# Interface mutations in a minibinder against a gammaproteobacterial thioredoxin family protein

The binder covered a surface of loops and short helical segments on a thioredoxin family protein from Gammaproteobacteria. This surface comprised a cysteine-bearing loop leading into a helix, an aliphatic patch bordered by acidic residues, and a tryptophan–proline pair.

Target sequence: MNKYNLYGSEGCHLCEQALALCLAVLPREQLTEIDIIEQDSVAHETQTLVELYGVHIPVLEKLAQDSSKNIKLFWPFTQAQVEQLSL

Starting binder, 93 residues: NEEIEMAKILPEIKKIKVEFLKEKGIKKKEIKKYIPKTAEFRQKLLDFLEERLRRGEKDVTLKELLEDLKKKMIEKLSEAQRELFDFMERVLN

Predicted starting complex, target first:
């Protein structure tokens, strides 16, 4: 089963647009919003989420069983790209 | 075509934003001030790019996009966005 992370930040209007776009395509229960500032988890052993995504938000990540096969969409992305990702 | 022109501009914007955030010594607390505002700033530049491309222009430079932003919305920039604008002008001149 595929899961999705949408990386963003509070106060980011583009992130609100990205969320609406993703929810038009993806099942709500499969999409997790992650605030890169408030959720100080290490996305990789050596980097914070801010270091990894701070200049890229909003970012949509499709999670695979093997994390090396995760697929990321960096803004700007379209509803069509999200649809393609979900296939 | 728009995909080719976007592929030239977007990496340049992102590189300059990385240097800007490093110069600010962004700590977790301070980053709330910059991250969402600089994302909006990036989108404003991309909107100007799309407008120029729709008019048939090619090889649009980041310097031209900054001029568009300066002429049309400099008074509407937040403090964080103005700091990034000033930084980009320094780097590009």
């Amino acid at each position: 089963m595929n899961k999705y992370n949408l990386y963003g930040s509070e106060g980011c209007h583009l992130c609100e647009q990205a969320l609406a776009l993703c929810l038009a395509v993806l099942p709500r229960e499969q999409l997790t919003e992650i605030d890169i500032i408030e959720q100080d988890s290490v996305a990789h052993e050596t980097q914070t989420l801010v270091e990894l995504y701070g200049v890229h938000i909003p970012v949509l990540e499709k999670l695979a069983q093997d994390s090396s096969k995760n697929i990321k969409l960096f803004w700007p992305f379209t509803q069509a790209q999200v649809e393609q990702l979900s296939l | 075509n728009e995909e080719i022109e976007m592929a030239k501009i977007l990496p340049e914007i992102k590189k300059i934003k990385v240097e800007f955030l490093k110069e600010k010594g962004i700590k977790k607390k301070e980053i709330k001030k910059y991250i969402p505002k600089t994302a909006e700033f990036r989108q404003k530049l991309l909107d100007f790019l799309e407008e120029r491309l729709r008019r048939g222009e090619k090889d649009v430079t980041l310097k031209e996009l900054l001029e568009d932003l300066k002429k049309k919305m400099i008074e509407k920039l937040s403090e964080a966005q103005r700091e990034l604008f000033d930084f980009m002008e320094r780097v590009l001149n």

From binder helix 1, K14 hydrogen-bonded to target H56, while K17 and V18 lay against target V55. Helix 2 supplied the other main contacts, running from target I37 past C12 to W75 and P76. All complexes were modelled and all binding outcomes predicted from them; neither was measured. Each mutant was made from the running best, initially the starting binder, and mutations always refer to the binder.

## Helix 2 and the target backbone at V55 and I57

L10M/R42L replaced a leucine that grazed target W75 and P76 and an arginine that hydrogen-bonded to the backbone of target V55 and I57. This binder was a weaker predicted hit than the running best. It could not be placed reliably, possibly because leucine cannot supply those bonds and nothing made up for them.

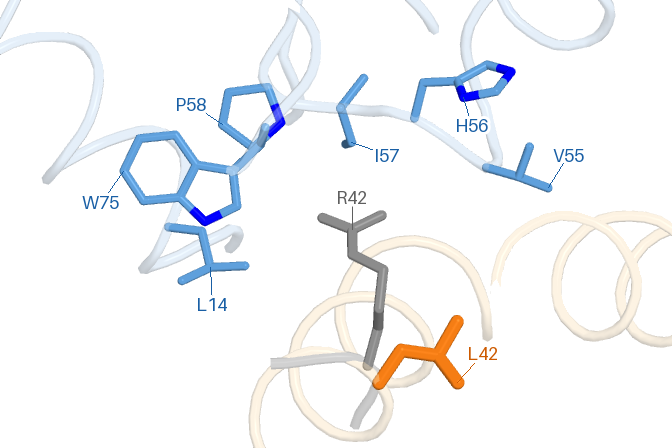
R42L laid onto the earlier pose, with the old side chain gray, the new one orange and target residues, including V55 and I57, blue. In every panel, a dashed line is a polar contact in that particular model; some don't hold up in repeat predictions, and the text doesn't count them.

I31F/R42L paired the same arginine substitution with a change to the isoleucine resting on target I37 and V50. With both applied, contact with the target was expected to weaken. No dependable pose emerged, and any cost of the larger ring could not be separated from that of R42L.

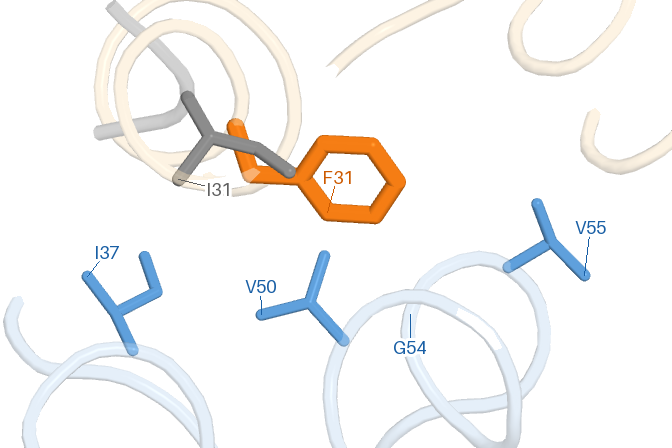
I31F beside target I37, V50, G54 and V55.

K32H/A39R/R42A altered a lysine lying on target I37, an alanine just within reach of target L14 and I57, and the backbone-bonding arginine. The model suggested lower affinity than before. The pose was uncertain, but an arginine one helical turn earlier apparently did not compensate for the other changes.

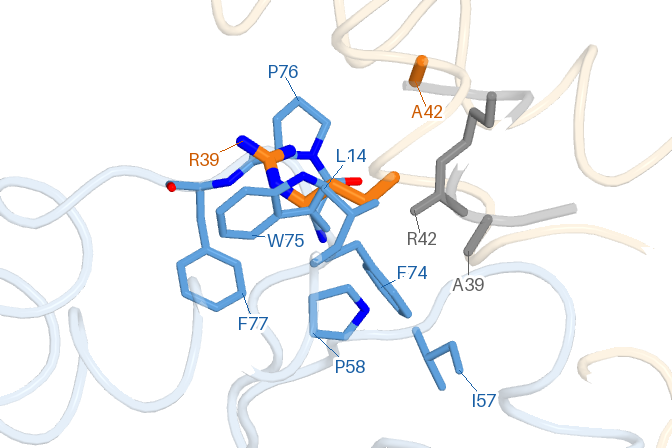
A39R and R42A laid onto the earlier pose, near target L14, I57 and W75.

## The edge at target W75 and P76

L10K alone put a charge in place of the leucine that skirted target W75 and P76. The mutation undermined the predicted interaction. No pose was well defined; even this marginal site may prefer a nonpolar side chain beside the two rings.

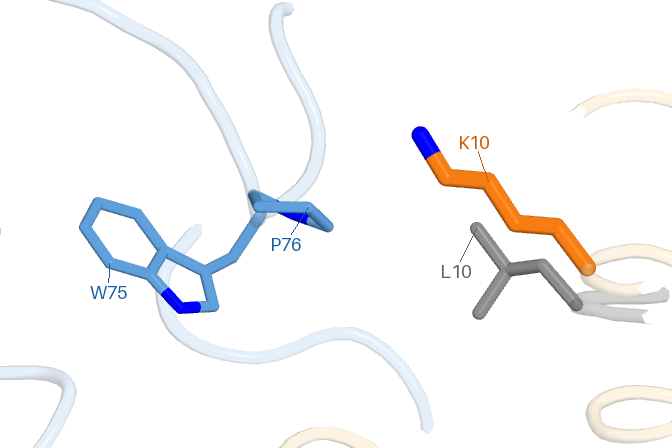
L10K beside target W75 and P76.

L46D exchanged the leucine that sat against target P76 for aspartate. This mutant's modelled grip was looser than before. Its contacts could not be assigned, although a short carboxylate, costly to strip of water, would plausibly be a poor partner for a proline ring.

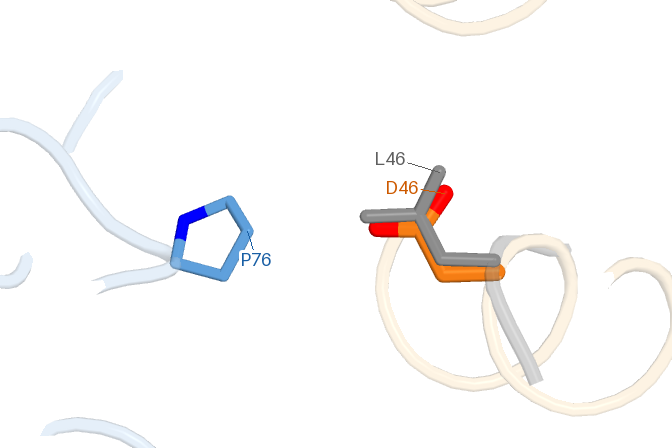
L46D opposite target P76.

## The loop and helix around target C12

E40L/R42D changed a glutamate that brushed target G11, H13 and L14, and reversed the charge of the arginine bonded to target V55 and I57. In this event, affinity was predicted to decrease. No reliable pose was obtained; aspartate facing backbone carbonyls may have been unfavorable, though E40L could also have contributed.

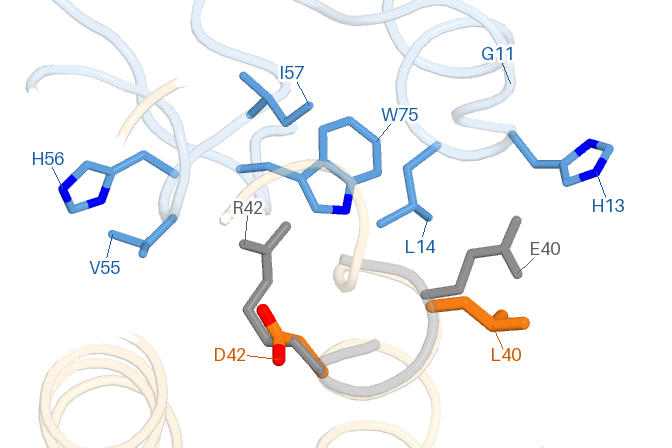
R42D and E40L laid onto the earlier pose, near target H13, L14, V55 and I57.

I31Y/P36H/R42Y placed aromatic rings at positions that had met target I37 and V50, target G11 and C12, and the target backbone at V55 and I57, respectively. The resulting binder was a weaker computed hit than the running best. Its placement was unresolved, perhaps because three rings were difficult to accommodate along one face.

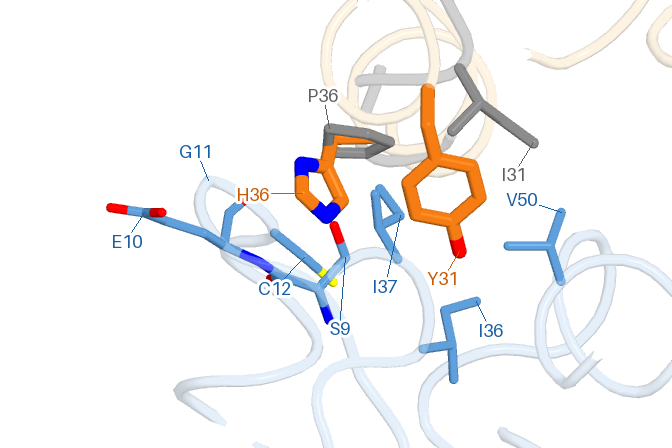
I31Y and P36H laid onto the earlier pose, near target G11, C12, I37 and V50.

K17G/E40K removed a lysine that lay on target V55 and bonded to its backbone, and reversed the charge beside target G11, H13 and L14. Once these were applied, binding was expected to weaken. The model settled on no clear pose. Glycine may have destabilized helix 1, and lysine may have suited the start of the target helix poorly.

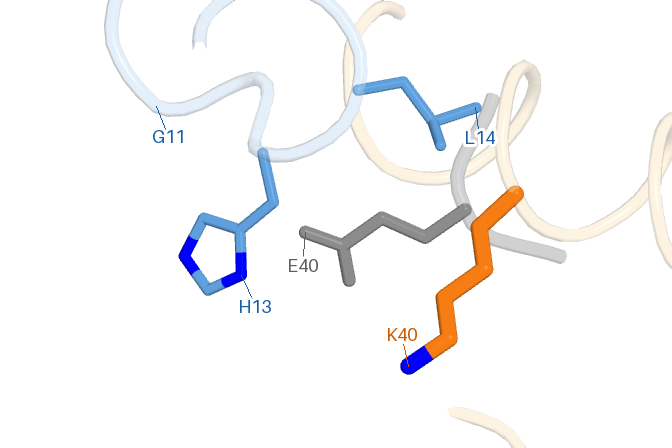
E40K beside target G11, H13 and L14.

A39L/R42K enlarged the alanine bordering target L14 and I57 and swapped the backbone-bonding arginine for lysine. According to the model, affinity was left lower than before. Without a trustworthy pose the cause remained open, but keeping a positive charge at binder position 42 was insufficient in this pairing.

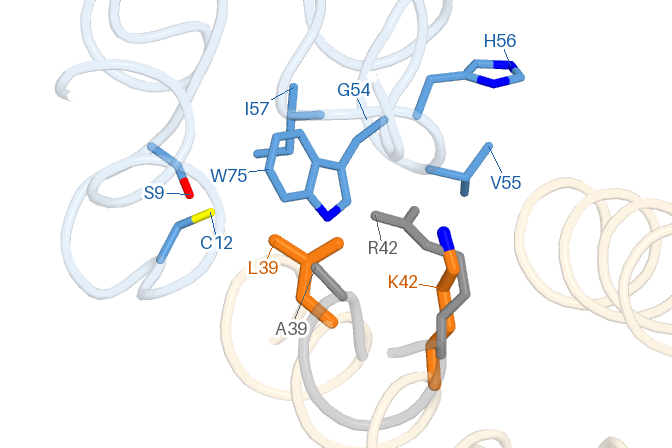
R42K and A39L near target C12, V55, I57 and W75.

K28R/E40D replaced a lysine that touched target I37 and D40 and bonded to the I37 backbone, and shortened the glutamate at the fringe of target G11, H13 and L14. Owing to this pair, the predicted interaction was greatly reinforced, and the mutant became the running best. Binder D40 now nestled against target C12 and H13 and hydrogen-bonded to the backbone of H13 and L14, while binder R28 retained only the contact with target D40. Binder A39 settled onto target I57, and binder K14 lost its bond to target H56. Aspartate is well suited to capping the exposed amides at the start of a helix, a likely explanation, although neither mutation was tested alone.

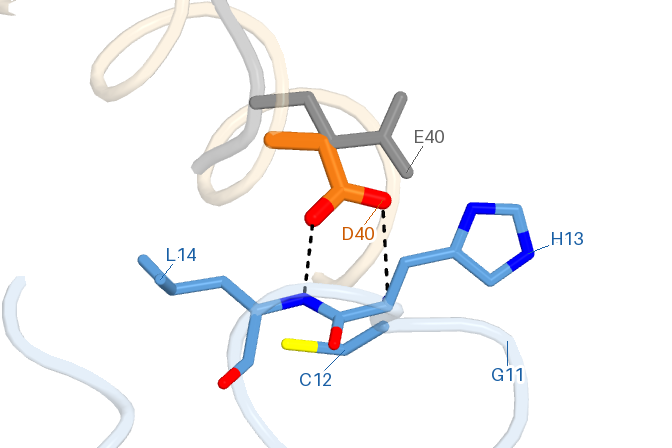
E40D beside target G11, C12, H13 and L14.

K32L/D40F removed that aspartate's bonds to target H13 and L14, along with a lysine that lay on target I37 and now formed a salt bridge with target E10. The mutant's predicted grip was far looser than before. It had no credible pose, consistent with exchanging two polar anchors for side chains unable to hydrogen-bond.

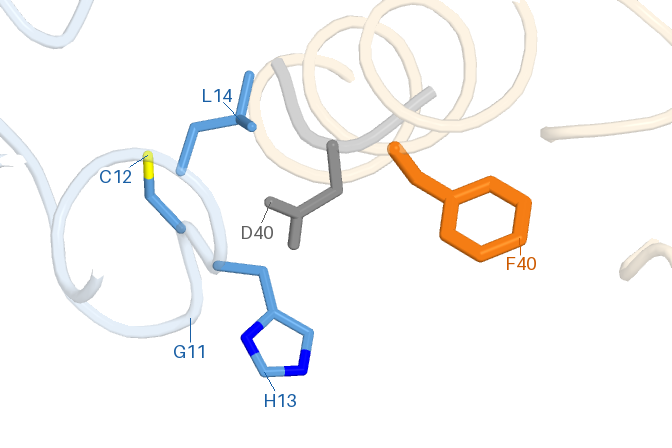
D40F in the binder, beside target C12, H13 and L14.

## Nonpolar contacts along both binder helices

I31A trimmed the isoleucine that spanned target I37 and V50. With this mutation, affinity was expected to fall sharply. The binder could not be positioned with confidence, suggesting that in this background it relied on the larger side chain to cover the aliphatic patch.

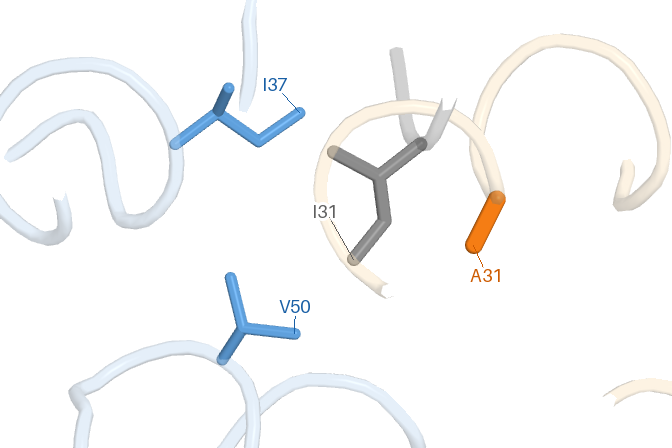
I31A laid onto the earlier pose, beside target I37 and V50.

V18F/R28Y/P36L changed the valine on target V55, the arginine on target D40 and the proline against target G11 and C12. This binder was predicted to be a much weaker hit than the running best. No firm pose resulted; crowding was plausible, but could not be traced to one position.

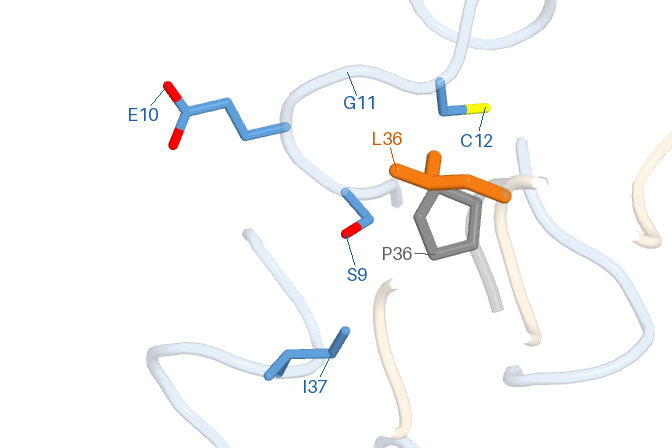
P36L near target S9, E10, G11 and C12.

L10K was next made in the K28R/E40D background, where the leucine rested on target P76. The model put affinity far lower than before. The pose was again indeterminate, supporting the inference that lysine was a poor substitute at this nonpolar edge.

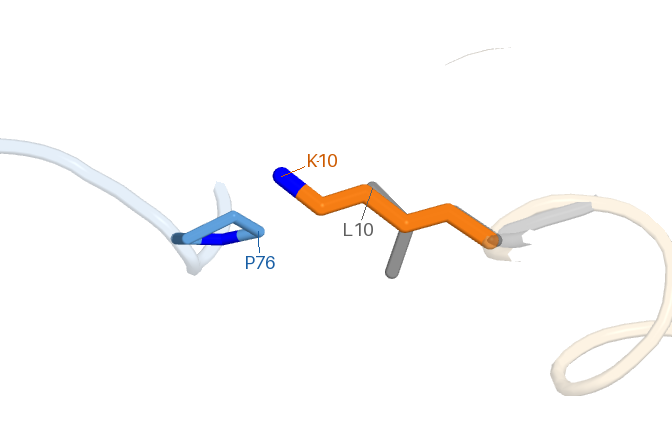
L10K laid onto the earlier pose, beside target P76.

P36V changed only the proline that fitted against target G11 and C12. As a result, the computed interaction was severely undermined. New contacts could not be read, but proline's compact ring, or the backbone shape it imposes, probably matched this loop better than branched valine did.

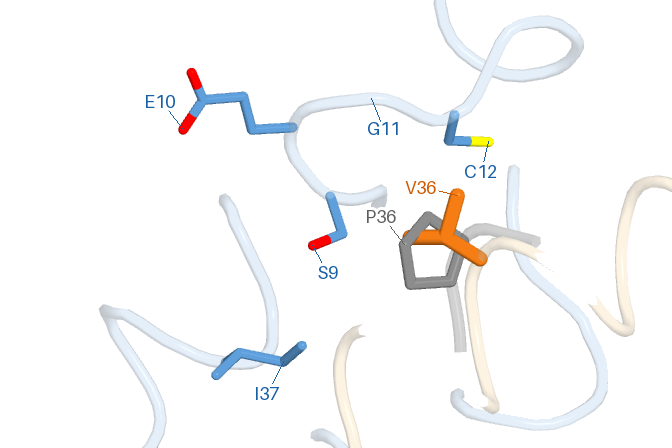
P36V near target S9, E10, G11 and C12.

## The patch from target I37 to V55

L21F/R28K/R42S enlarged a leucine that scarcely reached target V55, restored lysine opposite target D40, and removed the arginine bonded to the backbone of target V55 and I57. The modelled grip was tighter than before, and all three mutations were carried forward. Binder F21 lay against target V55, K28 only grazed target D40, and S42 made no lasting contact. Binder K14 regained its bond to target H56, whereas L10 left target P76 and K17 lost its bond to the target V55 backbone. The phenyl ring may have added useful burial, and the arginine may have become dispensable with binder D40 anchoring the helix, but neither effect was isolated.

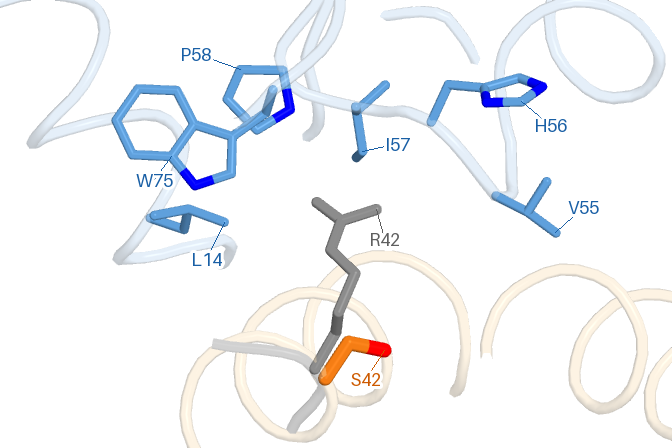
R42S near target V55, H56, I57 and W75.

I31Y/I35W/D40V altered an isoleucine on target I37, another amid target I36, I37, V50 and I57, and the capping aspartate, which by now also bonded to the target H13 side chain. In this case, a large decrease in affinity was predicted. No convincing pose remained. Valine could not cap the helix, and the two rings may have overfilled the patch.

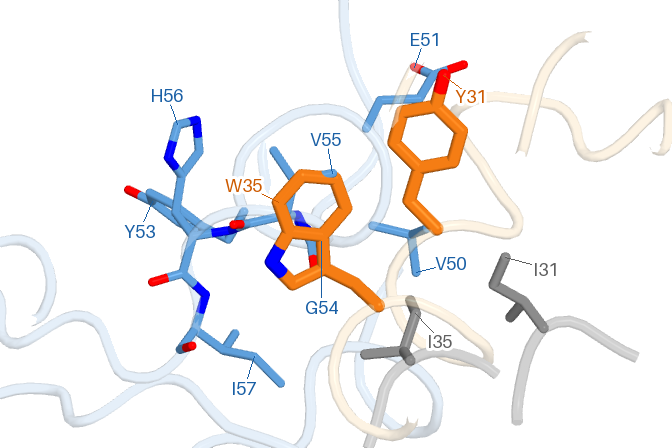
I35W and I31Y laid onto the earlier pose, near target V50, G54 and I57.

I31A was then made in the background containing F21 and S42, where the isoleucine touched target I37 but no longer V50. The binder with this mutation was a stronger predicted hit than the running best and replaced it. Alanine still reached target I37, and binder K28 gained a salt bridge with target D40. With binder I35 covering target V50, the smaller residue may have allowed a closer approach, which could explain why the same mutation had fared so differently before.

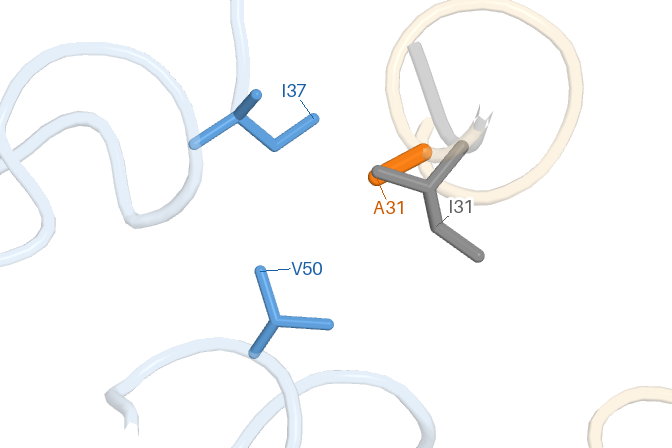
I31A beside target I37 and V50.

I35M substituted a flexible, unbranched side chain for the isoleucine seated among target I36, V50 and I57. When it was applied, contact with the target was expected to weaken greatly. Methionine lay instead against target I37 and G54, and the salt bridge from binder K28 to target D40 disappeared. Shape therefore seemed to matter here beyond hydrophobicity alone.

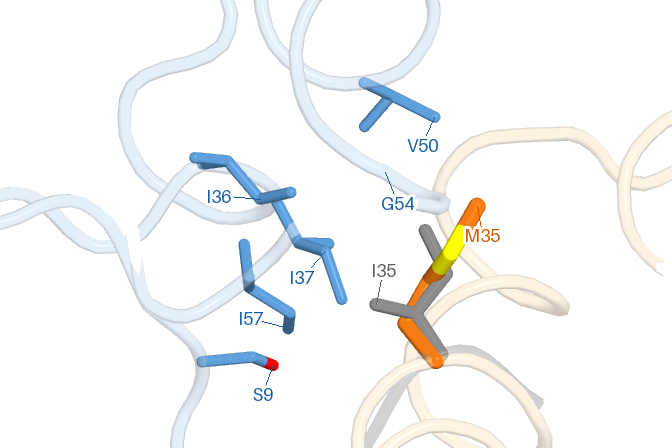
I35M among target I36, I37, V50, G54 and I57.

## The interface as a whole

The best design overall carried L21F/I31A/E40D/R42S, with binder position 28 returned to lysine. Its predicted binding was far better than that of the start, and its interface was modelled with confidence.

Final binder: NEEIEMAKILPEIKKIKVEFFKEKGIKKKEAKKYIPKTADFSQKLLDFLEERLRRGEKDVTLKELLEDLKKKMIEKLSEAQRELFDFMERVLN

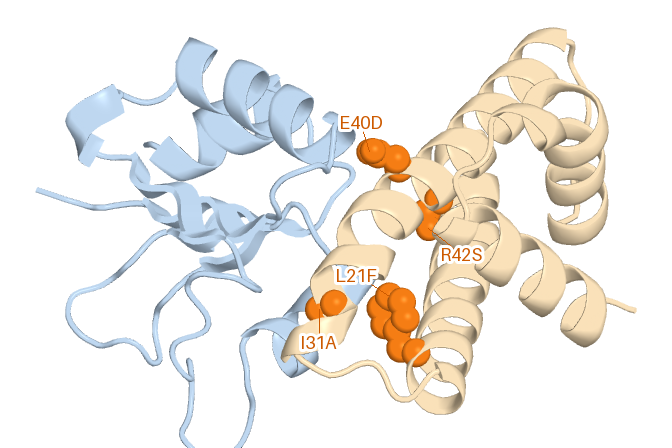
The final complex, with the target pale blue, the binder pale orange and side chains that differ from the start as orange spheres.

The predictions favored a short carboxylate at binder position 40 to cap the target helix at H13 and L14, proline at 36 against target S9, G11 and C12, and isoleucine at 35 among target I36, V50 and I57. Binder K17, V18 and F21 covered target V55 with nonpolar surface, and small alanines at 31 and 39 met target I37 and I57. Around these, the favored design had hydrogen bonds from binder K14 to target H56 and binder Q43 to target W75, plus salt bridges from binder K28 and K32 to target D40 and E38.

Single mutations argued against lysine at binder position 10 or aspartate at 46, both near target P76, and against methionine at 35 or valine at 36. Aromatic residues at 31, 35 and 36, and nonpolar or basic residues at 40, were also disfavored, though tested only in combinations. Two positions depended on context: the predictions favored giving up R42 only in a design with binder D40 and F21, and alanine at 31 only once that position no longer covered target V50.